Substitutions in a minibinder against an Enterobacteriaceae lysozyme

The target is a lysozyme from Enterobacteriaceae.

Target sequence: MFHHRLRISSDGIALIKKFHGLSLEKYCDESGLWVIGYGHVITPSDNFSKLITPLHAEYLLYQDLRECEDNLSEIVDFRLTQNQHDALISLLFSSGRSRLAQTGIIREIKRGRYADAMQIWQNETAINGTSVASLTALRQAECALFFTGLAIEA

Starting binder sequence: MEEDIYIYLHPELREENYLRVTPEGELAIRRFPDIEEKYIAFIEDLSSGEWTVEVERKDGKLRVVIEGEKYRMTFEQDGKEFVLIKSERLPQ

Backbone model:
């Protein structure tokens, strides 16, 4: 390894918890996905017919974040600050690997075209083709976290 | 047949922000990220540890006492609603 692999910070985890909220019971969100915990999307391998505990919700979140970190390491091949890592993990957590790979955000960052990257990022507010209004504020917070201190051209 | 008790944590986004007490004394928490400020520390306490829930009847009204590790809140029935009547920080 020619660089140290980052883990999401406690501040990054707090950002995800703040914007995704907590539910100890499953519910169907506005995009039609069934979720539980801190925005964990229920899969065929999950069995959530009953209430979960706060510790179980944390476990699900950490499992999801570990997967996100693995996926990000395969997509991004350049050095990130801790804040930039946390922001990208948050984006990946809600958007998914395939969508992040398709959007051009990483490409524009690599090219130093930060205004273009930020515009694409701020507009990533749909899940499975359905607009999700609550993502707007999250994307703005992620962009603030990622692009602080970088030169953004008008 | 007894019904669930709902305590709403936001005046407008009620179905997304509540505490639900089942007849069996279980506590479900659902908080979309926007709850009233007075509940934030309490819900964080409940979300990070253990809790107890007690339902009692006093002066003909139901009272729900929910206790986390740091805070205790008491809600009293007012018609179909449950309103916060007491909030306490517990000694450590």
């Amino acid at each position: 390894m020619f660089h140290h692999r980052l883990r999401i910070s406690s501040d990054g985890i707090a950002l995800i918890k703040k914007f995704h909220g907590l539910s100890l019971e499953k519910y169907c969100d506005e995009s039609g996905l069934w979720v539980i915990g801190y925005g964990h999307v229920i899969t065929p391998s999950d069995n959530f017919s009953k209430l979960i505990t706060p510790l179980h919700a944390e476990y699900l979140l950490y499992q999801d974040l570990r997967e996100c970190e693995d996926n990000l390491s395969e997509i991004v091949d350049f050095r990130l600050t801790q804040n930039q890592h946390d922001a990208l993990i948050s984006l990946l957590f809600s958007s998914g690997r395939s969508r992040l790979a398709q959007t051009g955000i990483i490409r524009e960052i690599k090219r130093g075209r930060y205004a273009d990257a930020m515009q694409i990022w701020q507009n990533e507010t749909a899940i499975n083709g359905t607009s999700v209004a609550s993502l707007t504020a999250l994307r703005q917070a992620e962009c603030a976290l990622f692009f602080t201190g970088l030169a953004i051209e008008a | 047949m007894e019904e669930d008790i709902y305590i709403y944590l936001h005046p407008e986004l009620r179905e997304e922000n509540y505490l639900r007490v089942t007849p069996e004394g279980e506590l479900a928490i659902r908080r979309f990220p926007d709850i009233e400020e007075k509940y934030i520390a309490f819900i964080e306490d409940l979300s990070s540890g253990e809790w107890t829930v007690e339902v009692e009847r006093k002066d003909g009204k139901l009272r729900v006492v929910i206790e986390g590790e740091k805070y205790r809140m008491t809600f009293e029935q007012d018609g179909k609603e449950f309103v916060l009547i007491k909030s306490e920080r517990l000694p450590q």

Every structure and effect on binding described here is a computed estimate, plausible perhaps, but never measured.

The first mutant changes the binder's arginine 20 to tyrosine and leucine 27 to phenylalanine. Arg20, on strand 2, forms a salt bridge with target Glu25, while Leu27, on strand 3, grazes target Leu24 and Leu51. This mutant ranks far lower than the parent sequence, meaning the best design so far. It cannot be placed reliably on the target. Losing the charge pair is a plausible cause, but the added bulk at position 27 could also matter.

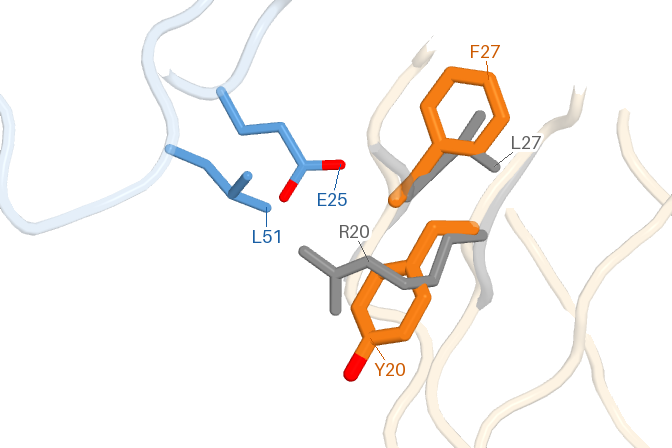
Arginine 20 to tyrosine and leucine 27 to phenylalanine, overlaid on the parent pose near target Glu25 and Leu51, with old side chains gray, new ones orange and target residues blue. Only one of the repeated predictions is pictured each time, with dashes for its possible hydrogen bonds; some don't hold up in repeat predictions, and the text doesn't count them.

Next comes arginine 31 to lysine, in a binder loop. Arg31 rests against target Leu22, and their backbones share a hydrogen bond. The substitution is predicted to be severely damaging, and no dependable complex emerges. Lysine keeps both the charge and the backbone groups, so the contacts do not explain the loss.

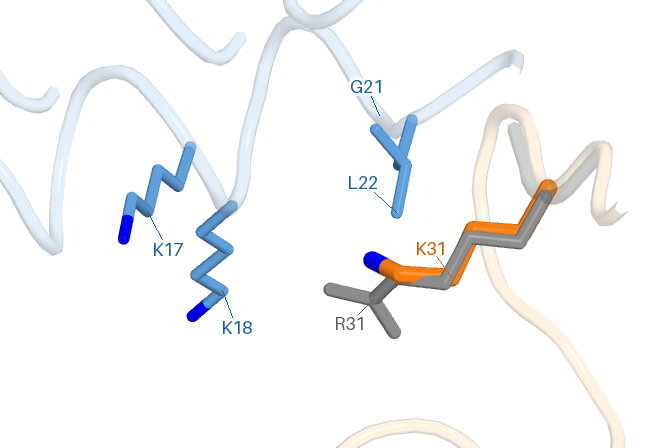
Arginine 31 to lysine, with target Lys17, Lys18, Gly21 and Leu22.

In the binder's first helix, serine 47 to alanine alters a residue that only brushes target Leu22, Tyr38 and Pro54. The mutant ranks higher and becomes the parent sequence. Alanine makes the same light contacts; it may help by favoring the helix and by removing a hydroxyl from largely nonpolar surroundings.

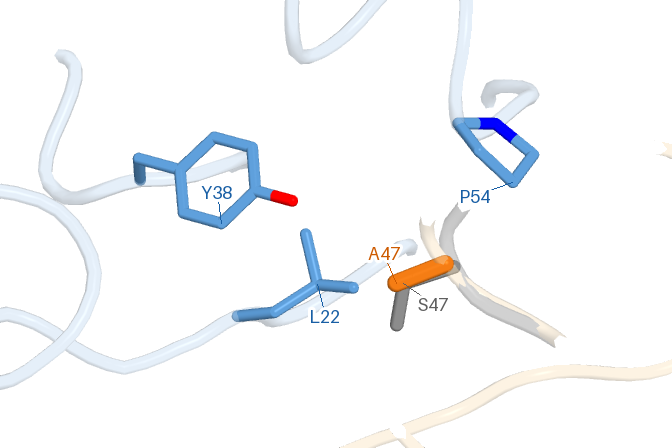
Serine 47 to alanine, with target Leu22, Tyr38 and Pro54.

On this new parent sequence, arginine 31 to lysine is paired with phenylalanine 32 to serine. Here Arg31 makes its backbone hydrogen bond to target Leu22, and its loop neighbor Phe32 lies against target Phe19, His20, Gly21 and Ser134. The pair is predicted to be advantageous, and both are kept. Lys31 retains the hydrogen bond and also leans on Leu22, Ser32 scarcely reaches Gly21, and binder Pro33 gains contact with target Phe19. A smaller residue at 32 may let the loop settle differently. Since Lys31 alone fares badly in the starting design, its effect seems to depend on context.

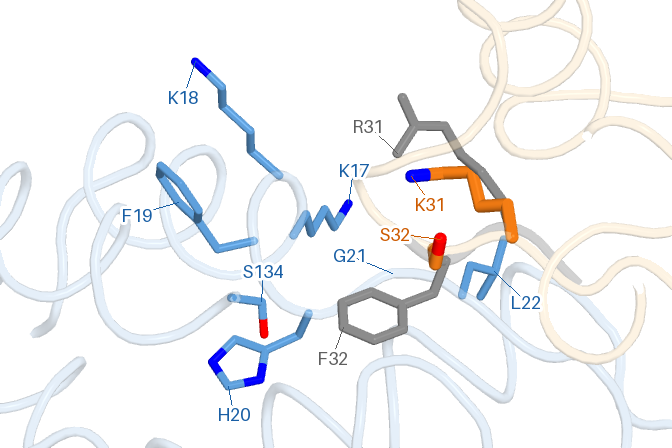
Arginine 31 to lysine and phenylalanine 32 to serine, with target Lys17 through Leu22 and Ser134.

Another mutant combines leucine 27 to valine with serine 32 to phenylalanine. Both old residues make only glancing contact, Leu27 with target Leu24 and Leu51, and Ser32 with target Gly21. It ranks far below the parent sequence. Val27 touches as lightly as leucine, while Phe32 meets target Phe19, His20 and Ser134. Elsewhere, binder Trp51 gains contact with target Leu24, and binder Arg30 loses target Ser23. Either substitution may shift the binder unfavorably; added contact need not mean a better design.

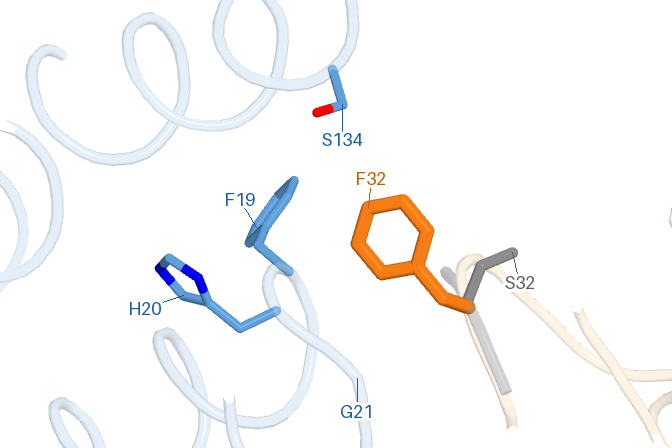
Serine 32 to phenylalanine, with target Phe19, His20, Gly21 and Ser134.

Now consider alanine 28 to phenylalanine with lysine 31 to tryptophan. Ala28, on strand 3, sits against target Leu51, and Lys31 has its packing and backbone bond with target Leu22. The prediction is heavily damaging, with no trustworthy bound arrangement. One or both rings may be too large to let the two backbones approach.

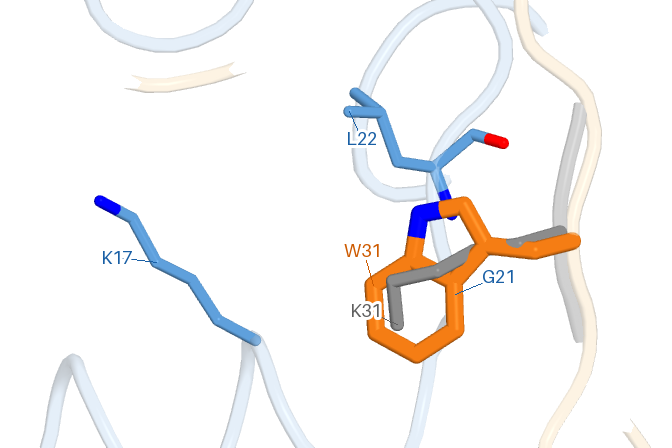
Lysine 31 to tryptophan, overlaid on the parent pose near target Lys17, Gly21 and Leu22.

Glutamate 54 to lysine, on binder strand 4, comes together with lysine 80 to glutamate, in a loop. Neither old residue has a lasting contact with the target. This mutant ranks higher, so both charge reversals are carried forward. The new residues also lack steady contact, and the interface offers no explanation, though an effect on the binder's own fold is possible.

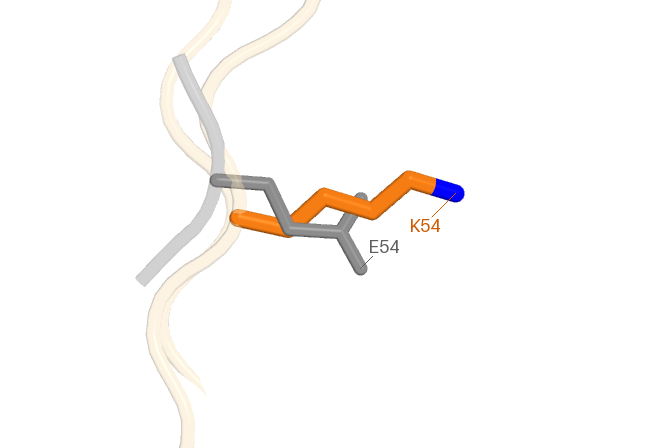
Glutamate 54 to lysine, with no target residue near enough to be drawn.

Arginine 20 to glutamate reverses the charge of the binder residue that pairs with target Glu25. The result ranks much lower, and its position on the target is uncertain. The likely reason is that an attractive pair gives way to two carboxylates that repel each other.

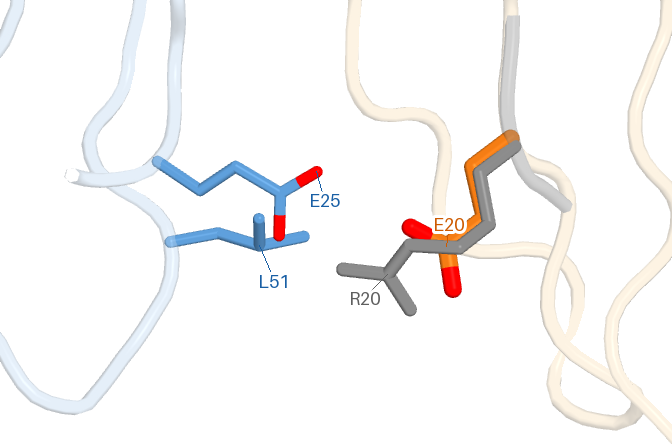
Arginine 20 to glutamate, overlaid on the parent pose near target Glu25 and Leu51.

Alanine 28 to methionine lengthens the binder side chain that touches target Leu51. On its own, this substitution is predicted to be very damaging. No reliable complex is found, which suggests that the space suits a methyl group and cannot take even a flexible, nonpolar extension.

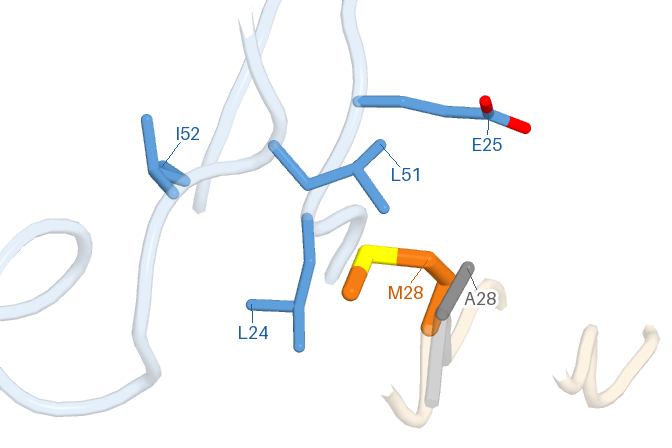
Alanine 28 to methionine, with target Leu24, Glu25, Leu51 and Ile52.

The next mutant carries isoleucine 29 to histidine and proline 33 to tyrosine. Ile29, on strand 3, packs against target Leu24 and bonds to it backbone to backbone, while Pro33 in the loop rests on target Phe19. It falls far lower in the ranking, without a well-defined binding mode. Histidine may be too polar for the leucine contact, or the loop may need the rigidity of proline; the two effects cannot be separated.

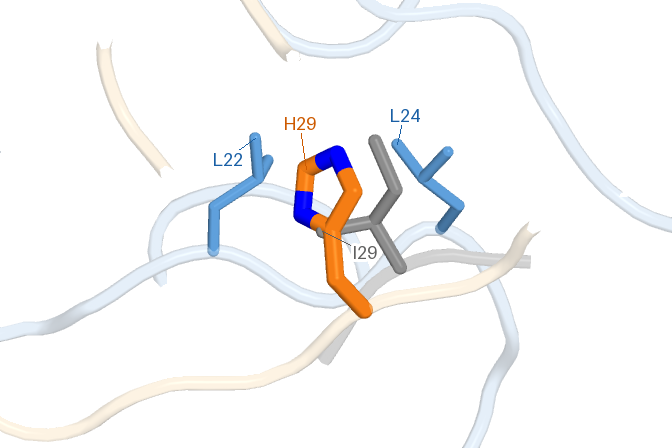
Isoleucine 29 to histidine, with target Leu22 and Leu24.

Arginine 20 to lysine again changes the binder's salt-bridge partner for target Glu25. The mutant ranks lower, though the drop is smaller than with glutamate. Lys20 still forms the bridge. Positive charge thus seems to preserve the interaction, while the longer reach and broader hydrogen-bonding group of arginine probably fit it better.

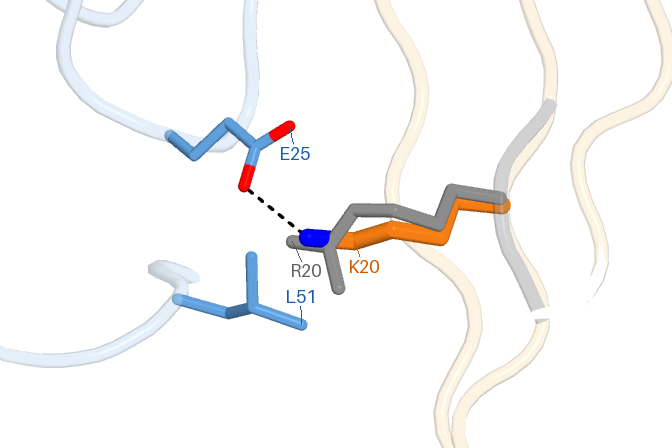
Arginine 20 to lysine, with target Glu25 and Leu51.

On binder strand 3, alanine 28 to leucine is joined by arginine 30 to asparagine. Ala28 contacts target Leu51, and Arg30 lies along target Ser23 and Tyr27. Together they are predicted to be strongly damaging, and the binder has no convincing placement. Crowding at 28 would agree with the methionine result, although the short asparagine may also forfeit the packing of arginine.

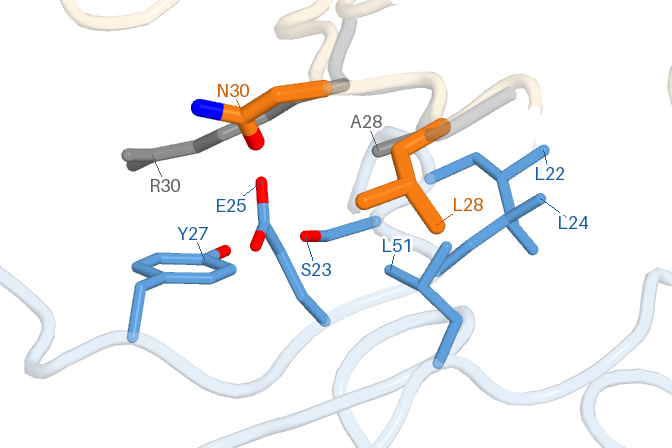
Arginine 30 to asparagine and alanine 28 to leucine, overlaid on the parent pose near target Ser23, Tyr27 and Leu51.

Tyrosine 8 to proline and tryptophan 51 to phenylalanine follow. Binder Tyr8, on strand 1, has no consistent target contact, and binder Trp51, in a loop, leans on target Pro54. The mutant ranks higher and takes over as the parent sequence. Phe51 keeps the Pro54 contact, while binder Glu26 no longer packs against target Leu51, nor binder Lys31 against target Leu22. A smaller ring appears sufficient against the target's proline, but these contacts do not account for the gain, and neither substitution can be credited alone.

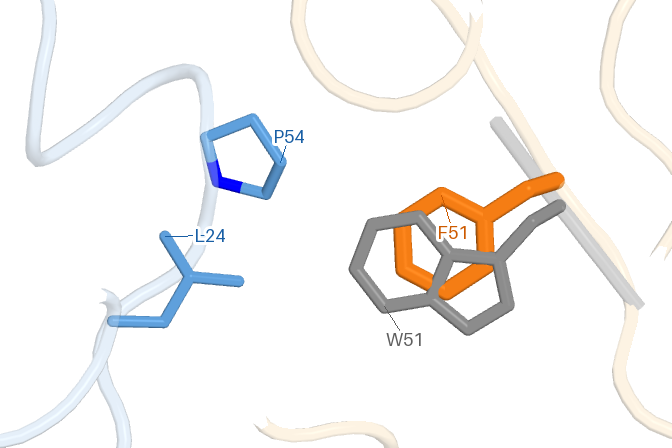
Tryptophan 51 to phenylalanine, with target Leu24 and Pro54.

Back on strand 3, leucine 27 to isoleucine accompanies arginine 30 to glutamate. Binder Leu27 skims target Leu24 and Leu51, and Arg30 still lies against target Ser23 and Tyr27. The predicted damage is large, leaving no credible docked structure. Glutamate may pack poorly on the tyrosine ring and brings negative charge toward target Glu25, but the altered branching at binder position 27 could contribute too.

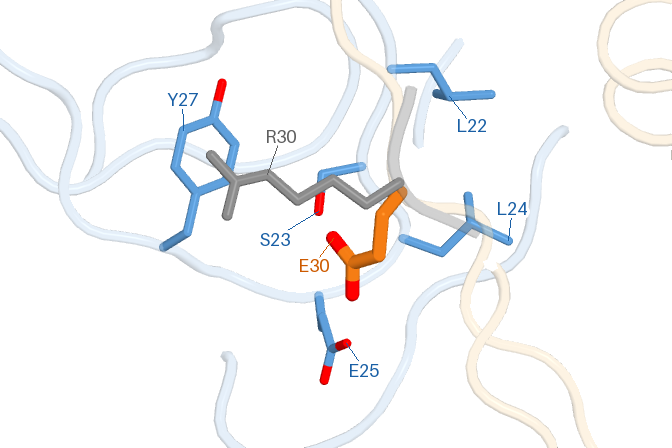
Arginine 30 to glutamate, overlaid on the parent pose near target Ser23, Glu25 and Tyr27.

A further mutant has tyrosine 18 to arginine and lysine 31 to phenylalanine. Binder Tyr18, on strand 2, hydrogen-bonds to target Glu25, and Lys31 holds its backbone bond to target Leu22. Against the parent sequence it ranks far lower. Yet Arg18 forms a salt bridge with Glu25, Phe31 keeps the backbone bond and packs against target Gly21 and Leu22, and binder Glu26 regains target Leu51. These seemingly favorable contacts leave the drop unexplained.

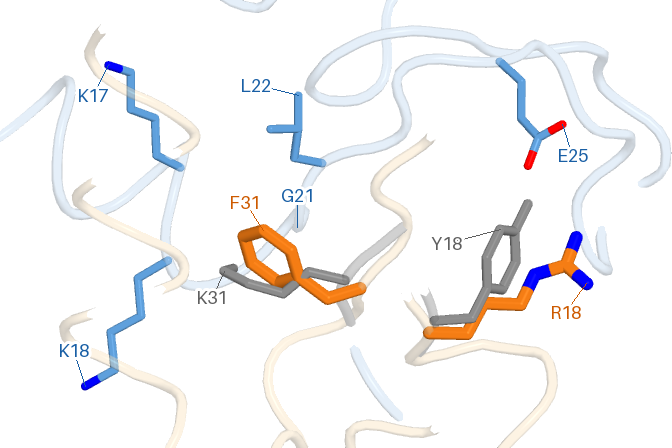
Lysine 31 to phenylalanine and tyrosine 18 to arginine, with target Gly21, Leu22 and Glu25.

The best design overall carries Pro8, Lys31, Ser32, Ala47, Phe51, Lys54 and Glu80. It ranks far higher than the starting binder, and its interface is predicted with confidence.

Final binder sequence: MEEDIYIPLHPELREENYLRVTPEGELAIRKSPDIEEKYIAFIEDLASGEFTVKVERKDGKLRVVIEGEKYRMTFEQDGEEFVLIKSERLPQ

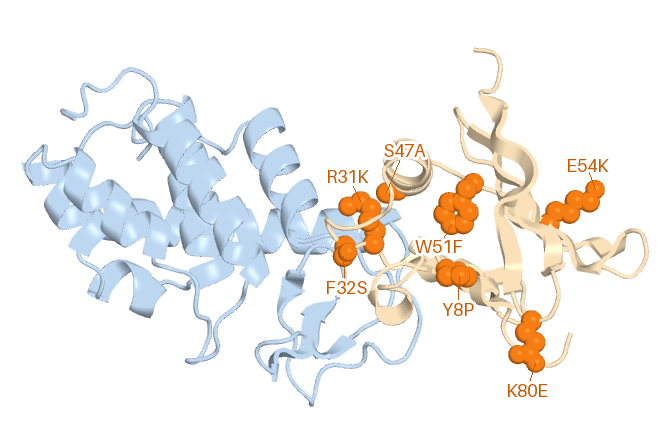
The whole final complex, with the target pale blue, the binder pale orange and side chains that differ from the start as orange spheres.

For this target, the predictions favor a binder whose third strand and following loop make backbone hydrogen bonds from positions 29 and 31 to target Leu24 and Leu22. Along that stretch they favor a small Ala28 against target Leu51, a nonpolar Ile29 against target Leu24, a long Arg30 across target Ser23 and Tyr27, and Pro33 on target Phe19. Target Glu25 is best met by binder Arg20, with a hydrogen bond from Tyr18. Of these preferences, only those at 20 and 28 rest on single substitutions. Around this core, the favored binder has alanine at 47, an aromatic ring at 51 against target Pro54, and Lys31 together with a small Ser32.

The predictions argue most clearly against bulk at binder position 28 and against replacing Arg20, especially with an acid. Aromatic residues at 31 and replacements of Leu27 or Arg30 also look best avoided, although each appears only alongside another substitution.